Biochemist: The target is a fucose-specific lectin from Penicillium, possibly just one domain of it: MKEESDNRSLEDEIVHPSTASSTIANGEILVVSEDINGANHGDVLISSATNPSKTVYQVTSNISINRRKPKLVLSHDGKLIAHLFHHWMTGYKIGVDRYGSGDESRMQWVELKRDGFATLKKSYSFDWNGRTYILARMRGENGHGTDSELNKGWRNYKVVEKDGEPVAIFTADASEKDKGILALRSGLDPDVKVFAVIAIMEWREVARRQRHTAGGVVS

The starting binder is a nanobody, numbered sequentially rather than by an antibody scheme: QVQLVESGGGLVQAGGSLRLSCAASGSTFSNLLMGWYRQAPGKQRDFLAVIAYVGINTYADSVKGRFTISRDNAKNTAYLQMNSLKVEDTAVYYCAAFEPGKGIFTYWGQGTQVTVSS

Backbone model:
């Protein structure tokens, strides 16, 4: 039964806006905002909500078509701590060195795989230390089926431990949907924290590019 | 634009409890990060607790286990439940709110006095 429960658990664990679970309490709360000094429009700063002058991460997007270069780079204190590449046709490969050592032999790699070749719902997963983590949109409630809520959920993303609680939740700002709040569960494996952050930031960046693409309808 | 109104402060005996409320009006509450701070005379404002719309929160170490932040999104209100109060908790308590598009905590209430007597 283990394969069936990961998709159903993710959808069943969508956090409703009007209710909060104390099981996700005591997390780290971060603010995702535009890097006004960044080279690219998709560049962001991730700051501590409790100490806003403290930048926790910088996110740089690569606009080059060179697939040998990382699509997204996560930095702390000017040091690369993670980078994300396209992998296969629909997935990603994420490397993490959370201390920013610069030593390639210390880089830890996971594949962020597209789940559900046979499902209509887009989700990704990665495995780390015997556990599976799922990146998906948060499902909302509405009386008009899933299309309207899917559009709202497109802007809100979570990483959930399979058969467990949310690890990370990104909630987009209502008016400036490229910005928002990133909440992280306390007590995370430090590498999982970094994997979750860059994975969510990639989905946020994909959504941003779709909204800013000229000549098309973007949600 | 966003107005924050604190209530629930007052005088309480050590070991007692108080519940502070912060009603928010104006902007879209669903995107507000709500927080509580306090300031004792002659000191800097100290962070206490902060809560996101989906209920994920964090606390300063000094109040973990004694204080609980919550929010009622239907009422646009955040709460701070303070238990096992100590004389050292005497301060003016401030509600704060953050709107992501505007940067850090942009909105502050006027504060409510909490006095803990021995």

How does it sit?

Structural biologist: Every structure and binding effect here is predicted, not measured. In CDR1, the binder's N31 rests on target D173, and L33 on the nonpolar I29, A49 and I181. Framework F47 meets target T50. In CDR2, A52 touches target I181, I56 lies against I29, I169 and A183, N57 forms a backbone hydrogen bond with N26, and T58 bonds to the backbone of G27. CDR3's I104 contacts target P52.

Biochemist: What does N57D/F98L do, in CDR2 and CDR3?

Structural biologist: Computed binding stays about level, so neither is kept. The pose shifts, and D57 loses the backbone bond to target N26. L98 finds target V31 and P52, where phenylalanine had no steady partner, and binder F105 also reaches P52. Loss and gain may cancel.

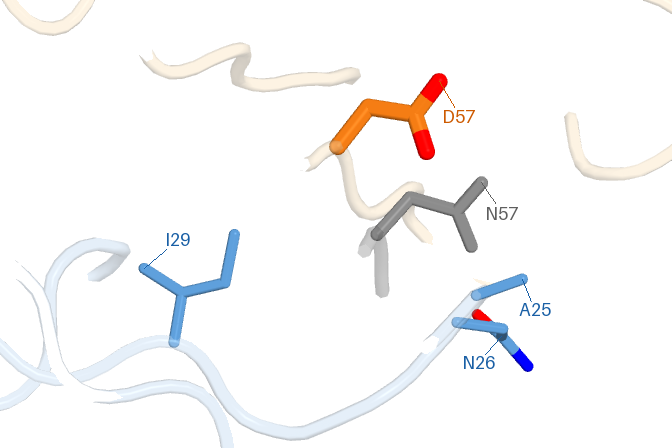
N57D near target A25, N26 and I29, with the old side chain gray, the new one orange and target residues blue. The close-ups each come from a single predicted structure, whose polar contacts are dashed; some don't hold up in repeat predictions, and the text doesn't count them.

Biochemist: And F98Y/I104V, both in CDR3?

Structural biologist: The predicted effect is neutral, and the starting design stays. Y98 reaches target V31, the smaller V104 still covers P52, and binder Y53 meets target L150 as the pose moves. The added contacts bring no evident advantage.

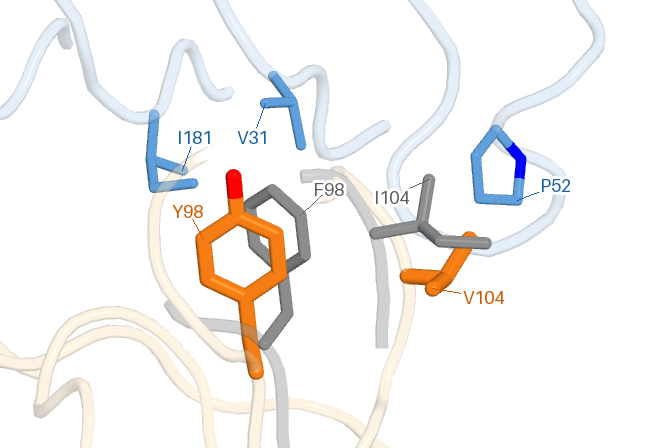
F98Y/I104V with target V31, P52 and I181.

Biochemist: What about I56T/I104V?

Structural biologist: It comes out far ahead in the prediction and becomes the best design so far. T56 gives up target I169, keeps I29 and A183, adds I24 and G27, and hydrogen-bonds to the I24 backbone. Threonine offers both a methyl and a hydroxyl, which plausibly suits a spot where nonpolar side chains meet exposed backbone.

V104 loses target P52 and binder N31 leaves D173, while the shifted pose brings binder L32 onto T171 and I181 and bonds G101's backbone to K179. T56 looks the likelier cause, but neither substitution is isolated.

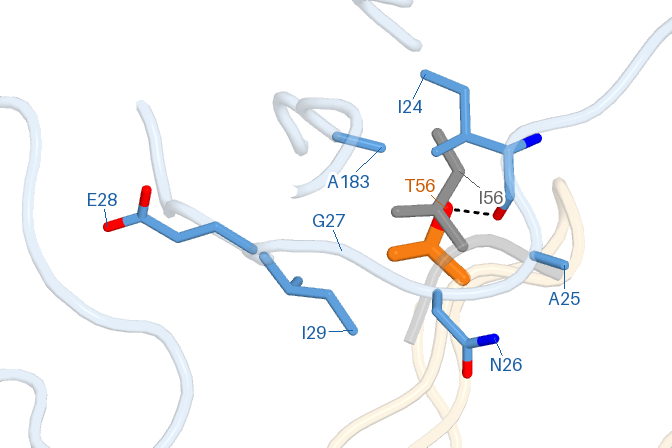
I56T beside target I24, G27, I29 and A183.

Biochemist: How does T28N fare in CDR1?

Structural biologist: Computed binding goes down, so T28 stays. It had no steady contact, and asparagine only grazes target E149 and A174. The binder shifts, gaining hydrogen bonds from N31 to target D173 and from N57 to G27, but L32 leaves T171 and I181. That lost packing may outweigh the bonds.

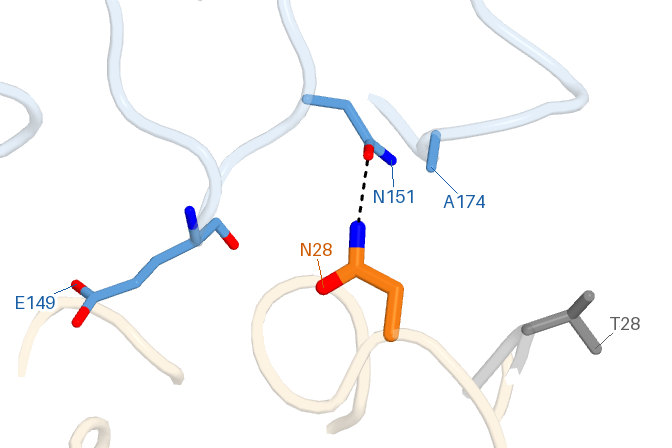
T28N near target E149, N151 and A174, with the old binder laid onto the new pose.

Biochemist: And V50F, in CDR2?

Structural biologist: The calculation strongly disfavors it, and it is dropped. Valine only brushes target I29 and T50, and with phenylalanine no reliable placement emerges. Perhaps the gap is too narrow for a ring.

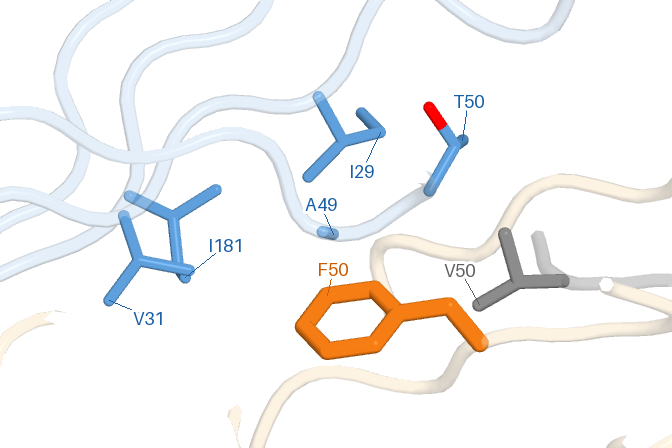
V50F with target I29, A49, T50 and I181.

Biochemist: What happens with G101Y/G103W in CDR3?

Structural biologist: The predicted effect is strongly negative, so both glycines remain. Y101 leans on target K179 but loses the backbone bond to it. W103 spreads over target V31, S33, S47 and P52, where glycine only skimmed P52. Binder N31 regains D173, but L32 leaves T171 and I181. Two bulky rings may push the binder out of position despite their new contacts.

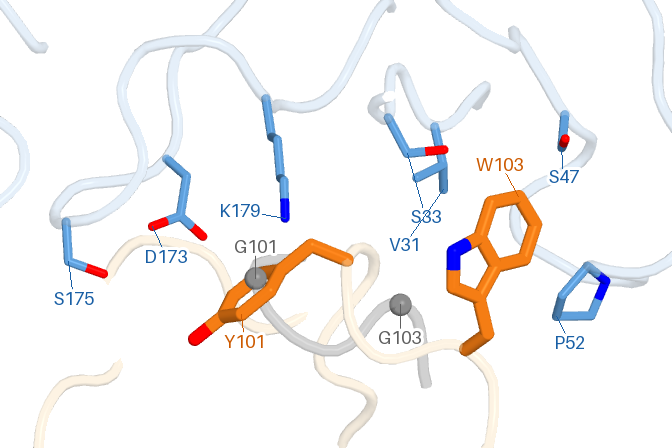
G101Y/G103W with target V31, S33, S47, P52 and K179.

Biochemist: And G101S?

Structural biologist: Computed binding goes up, making this the best design so far. Serine keeps the backbone bond to target K179 and adds contact with E176. With a shift in pose, binder N57 gains a backbone bond to target G27. A small polar side chain seems to fit beside this charged loop.

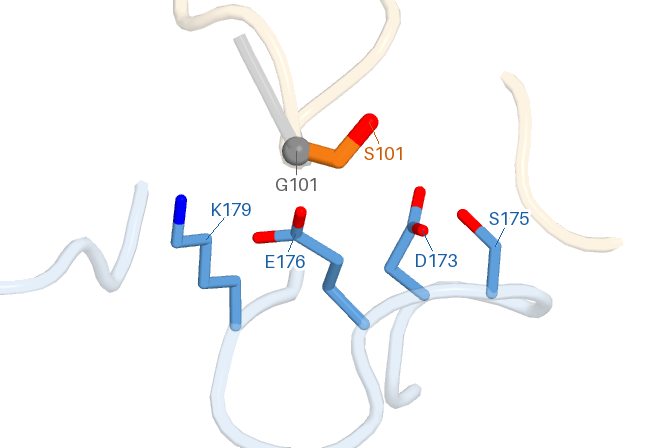
G101S beside target E176 and K179.

Biochemist: What about F98L/K102R, also in CDR3?

Structural biologist: The calculation favors the pair, and both carry forward. F98 had been lying on target V31 and I181, whereas L98 sits on V31 and P52. R102 merely grazes target S33, where lysine had no steady contact.

The pose adjusts: binder L33 and V50 meet target A49, and N57 gains a bond to N26. Binder V54 leaves I169, and the bonds from N57 to the A25 backbone and from S101's backbone to K179 are lost. Leucine may fit this nonpolar patch better, but the credit belongs to the pair.

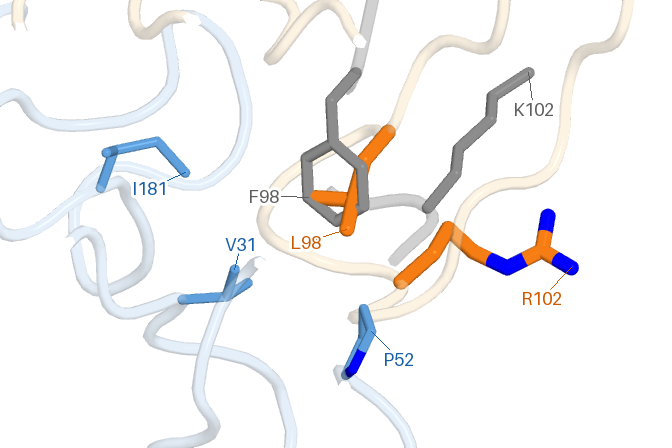
F98L/K102R with target V31, P52 and I181.

Biochemist: How does V50E/T56V turn out?

Structural biologist: It falls far behind in the prediction and is discarded. V56 touches the same target residues as threonine but has no hydroxyl to bond with the I24 backbone. E50 trades target A49 for I29, placing a charge against a hydrocarbon side chain. Either could be costly. The shifted binder makes some new contacts, but L33 leaves A49 and L98 leaves P52.

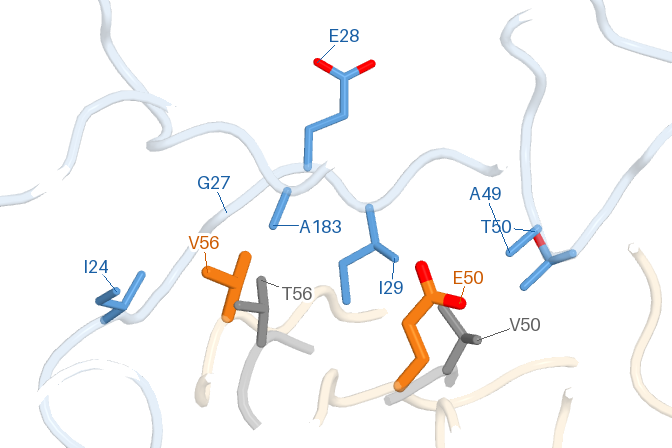
V50E/T56V with target I24, G27, I29, A49 and A183.

Biochemist: And N57A/T58E, in CDR2?

Structural biologist: The calculation has no real preference, so the best design so far stands. A57 loses the bond to target N26 but holds backbone bonds with A25 and G27. E58 packs against target I29 and bonds to its backbone, where threonine made only light contact. Contacts with A49 are lost as the pose moves, possibly offsetting that gain.

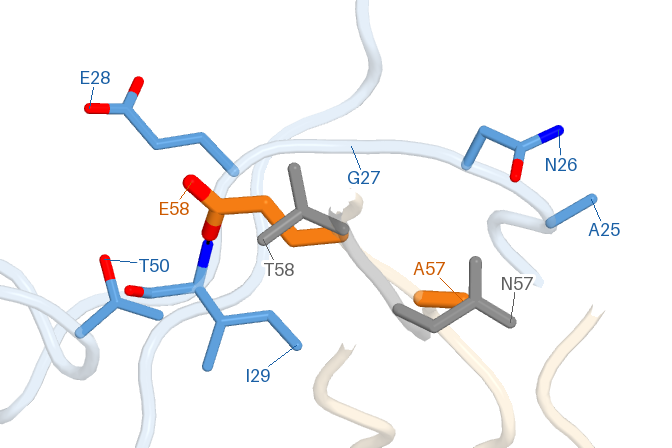
N57A/T58E along target A25, N26, G27 and I29.

Biochemist: What does V50F/T56Y give?

Structural biologist: Computed binding drops steeply, and neither is kept. V50 had rested on target A49 and T56 had bonded to I24, but now the complex has no dependable arrangement. V50F did that alone earlier, so this says little about tyrosine.

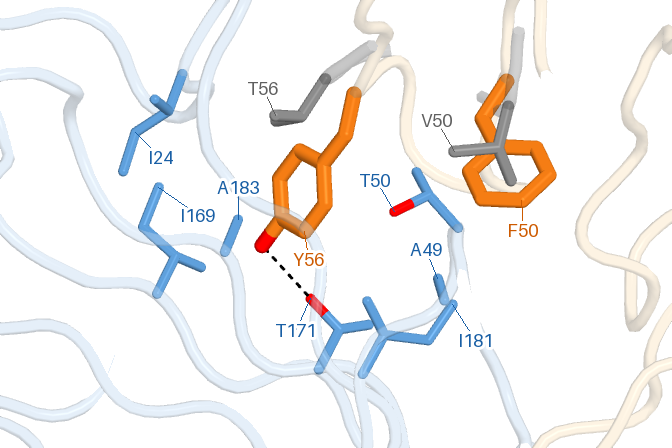
V50F/T56Y near target I24, A49, T50 and A183.

Biochemist: And N31F/T58H?

Structural biologist: It comes out about even in the prediction and is not adopted. N31 had contacted target W154 and D173, while F31 finds no steady partner. H58 bonds to the G27 backbone and lies against target G27, E28, I29 and T50. In the shifted pose, binder L32 gains packing, but N57 loses its bonds to N26 and G27. It looks like an even trade.

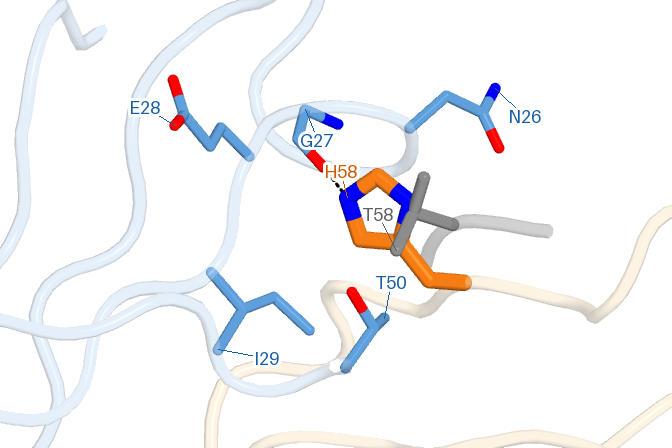
T58H beside target G27, E28, I29 and T50.

Biochemist: What about Y53S, in CDR2?

Structural biologist: Computed binding hardly moves, so tyrosine stays. It had no steady contact, and serine only brushes target L150 and T171. Binder N31 gains a bond to the A174 backbone, while N57 loses its bond to N26. Position 53 seems peripheral.

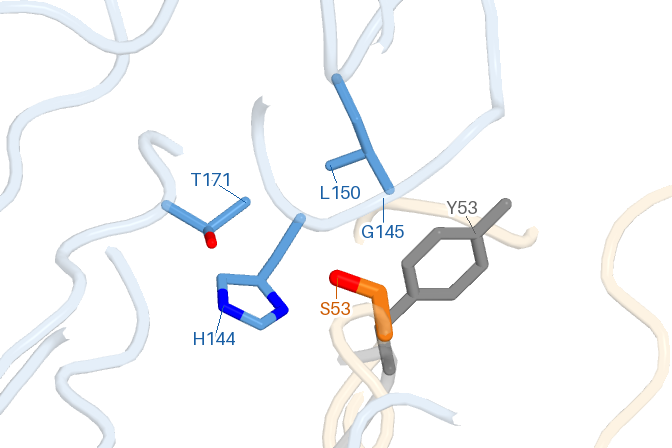
Y53S near target L150 and T171.

Biochemist: And L33E/F105Y, in CDR1 and CDR3?

Structural biologist: The pair is heavily disfavored by the calculation and left out. The binder takes a different pose altogether. E33 abandons target I29, A49 and I181 and bonds to the G187 backbone, while Y105 loses the contact with P52. Burying a carboxylate in leucine's nonpolar site is the likely problem, though tyrosine may contribute.

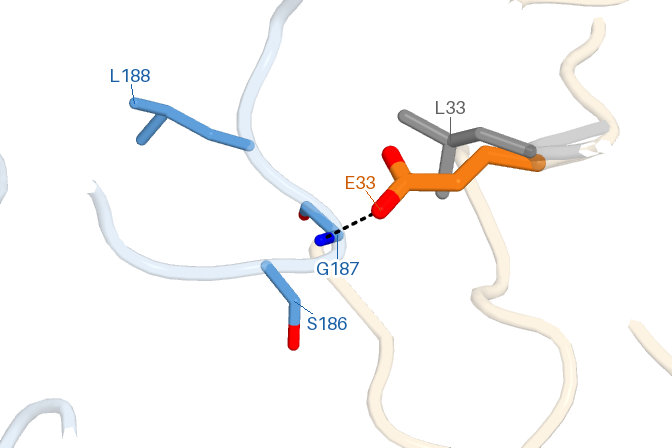
L33E near target S186, G187 and L188, with the old binder laid onto the new pose.

Biochemist: What does N57A do by itself?

Structural biologist: The predicted effect is negligible, and N57 remains. The backbone bonds with target A25 and G27 survive, while the bond to N26 goes, along with binder L33's contact with A49 and S101's with K179. This position appears to work mainly through its backbone.

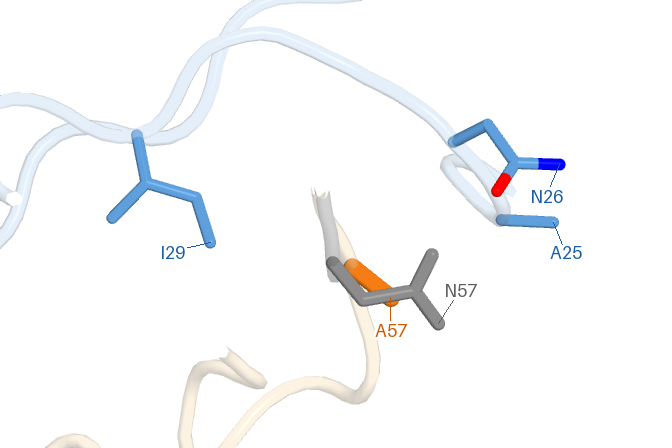
N57A with target A25, N26 and I29.

Biochemist: And N31S?

Structural biologist: Computed binding is essentially unchanged, so it is not kept. Serine stays on target D173 and swaps W154 for A174. The pose shifts, taking binder T56's packing off I24 and breaking N57's bonds to N26 and G27. The contacts don't explain why this costs so little.

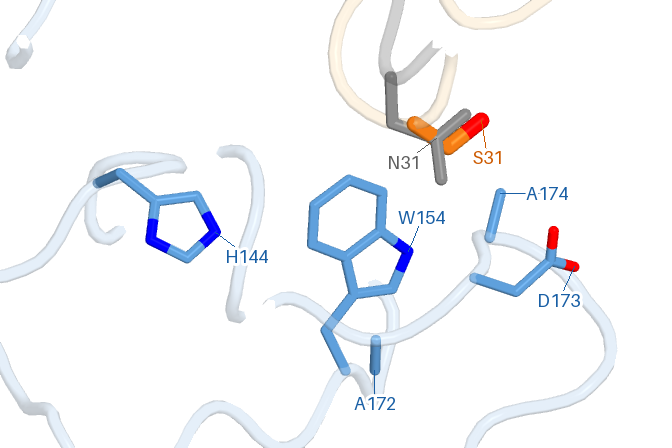
N31S with target W154, D173 and A174.

Biochemist: Which design is best overall?

Structural biologist: The one carrying I56T/F98L/G101S/K102R/I104V, which is far ahead of the start in the prediction and has a confidently modelled interface: QVQLVESGGGLVQAGGSLRLSCAASGSTFSNLLMGWYRQAPGKQRDFLAVIAYVGTNTYADSVKGRFTISRDNAKNTAYLQMNSLKVEDTAVYYCAALEPSRGVFTYWGQGTQVTVSS

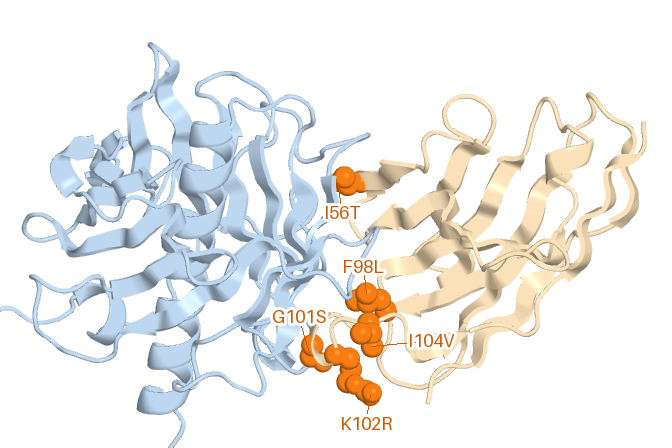
The whole final complex, with the target pale blue, the binder pale orange and side chains differing from the start as orange spheres.

Biochemist: So what does this target want from a binder?

Structural biologist: The predictions favor nonpolar side chains on its nonpolar strands and nearby loop: binder L33 on target I29, A49 and I181, a compact V50 on A49, P100 on I181, and L98 and F105 around V31 and P52. At the target's I24 to G27 loop, they favor designs with threonine at binder position 56, supplying packing and a hydroxyl, next to backbone pairing from 57. Beside target E176 and K179, they favor a small polar serine at 101.

Binder positions 31, 53, 57 and 58 tolerate the replacements tried. The predictions argue against phenylalanine at 50 and asparagine at 28. They also disfavor designs with glutamate at 33 or 50, or large rings at 101 and 103, though those substitutions appear only in pairs.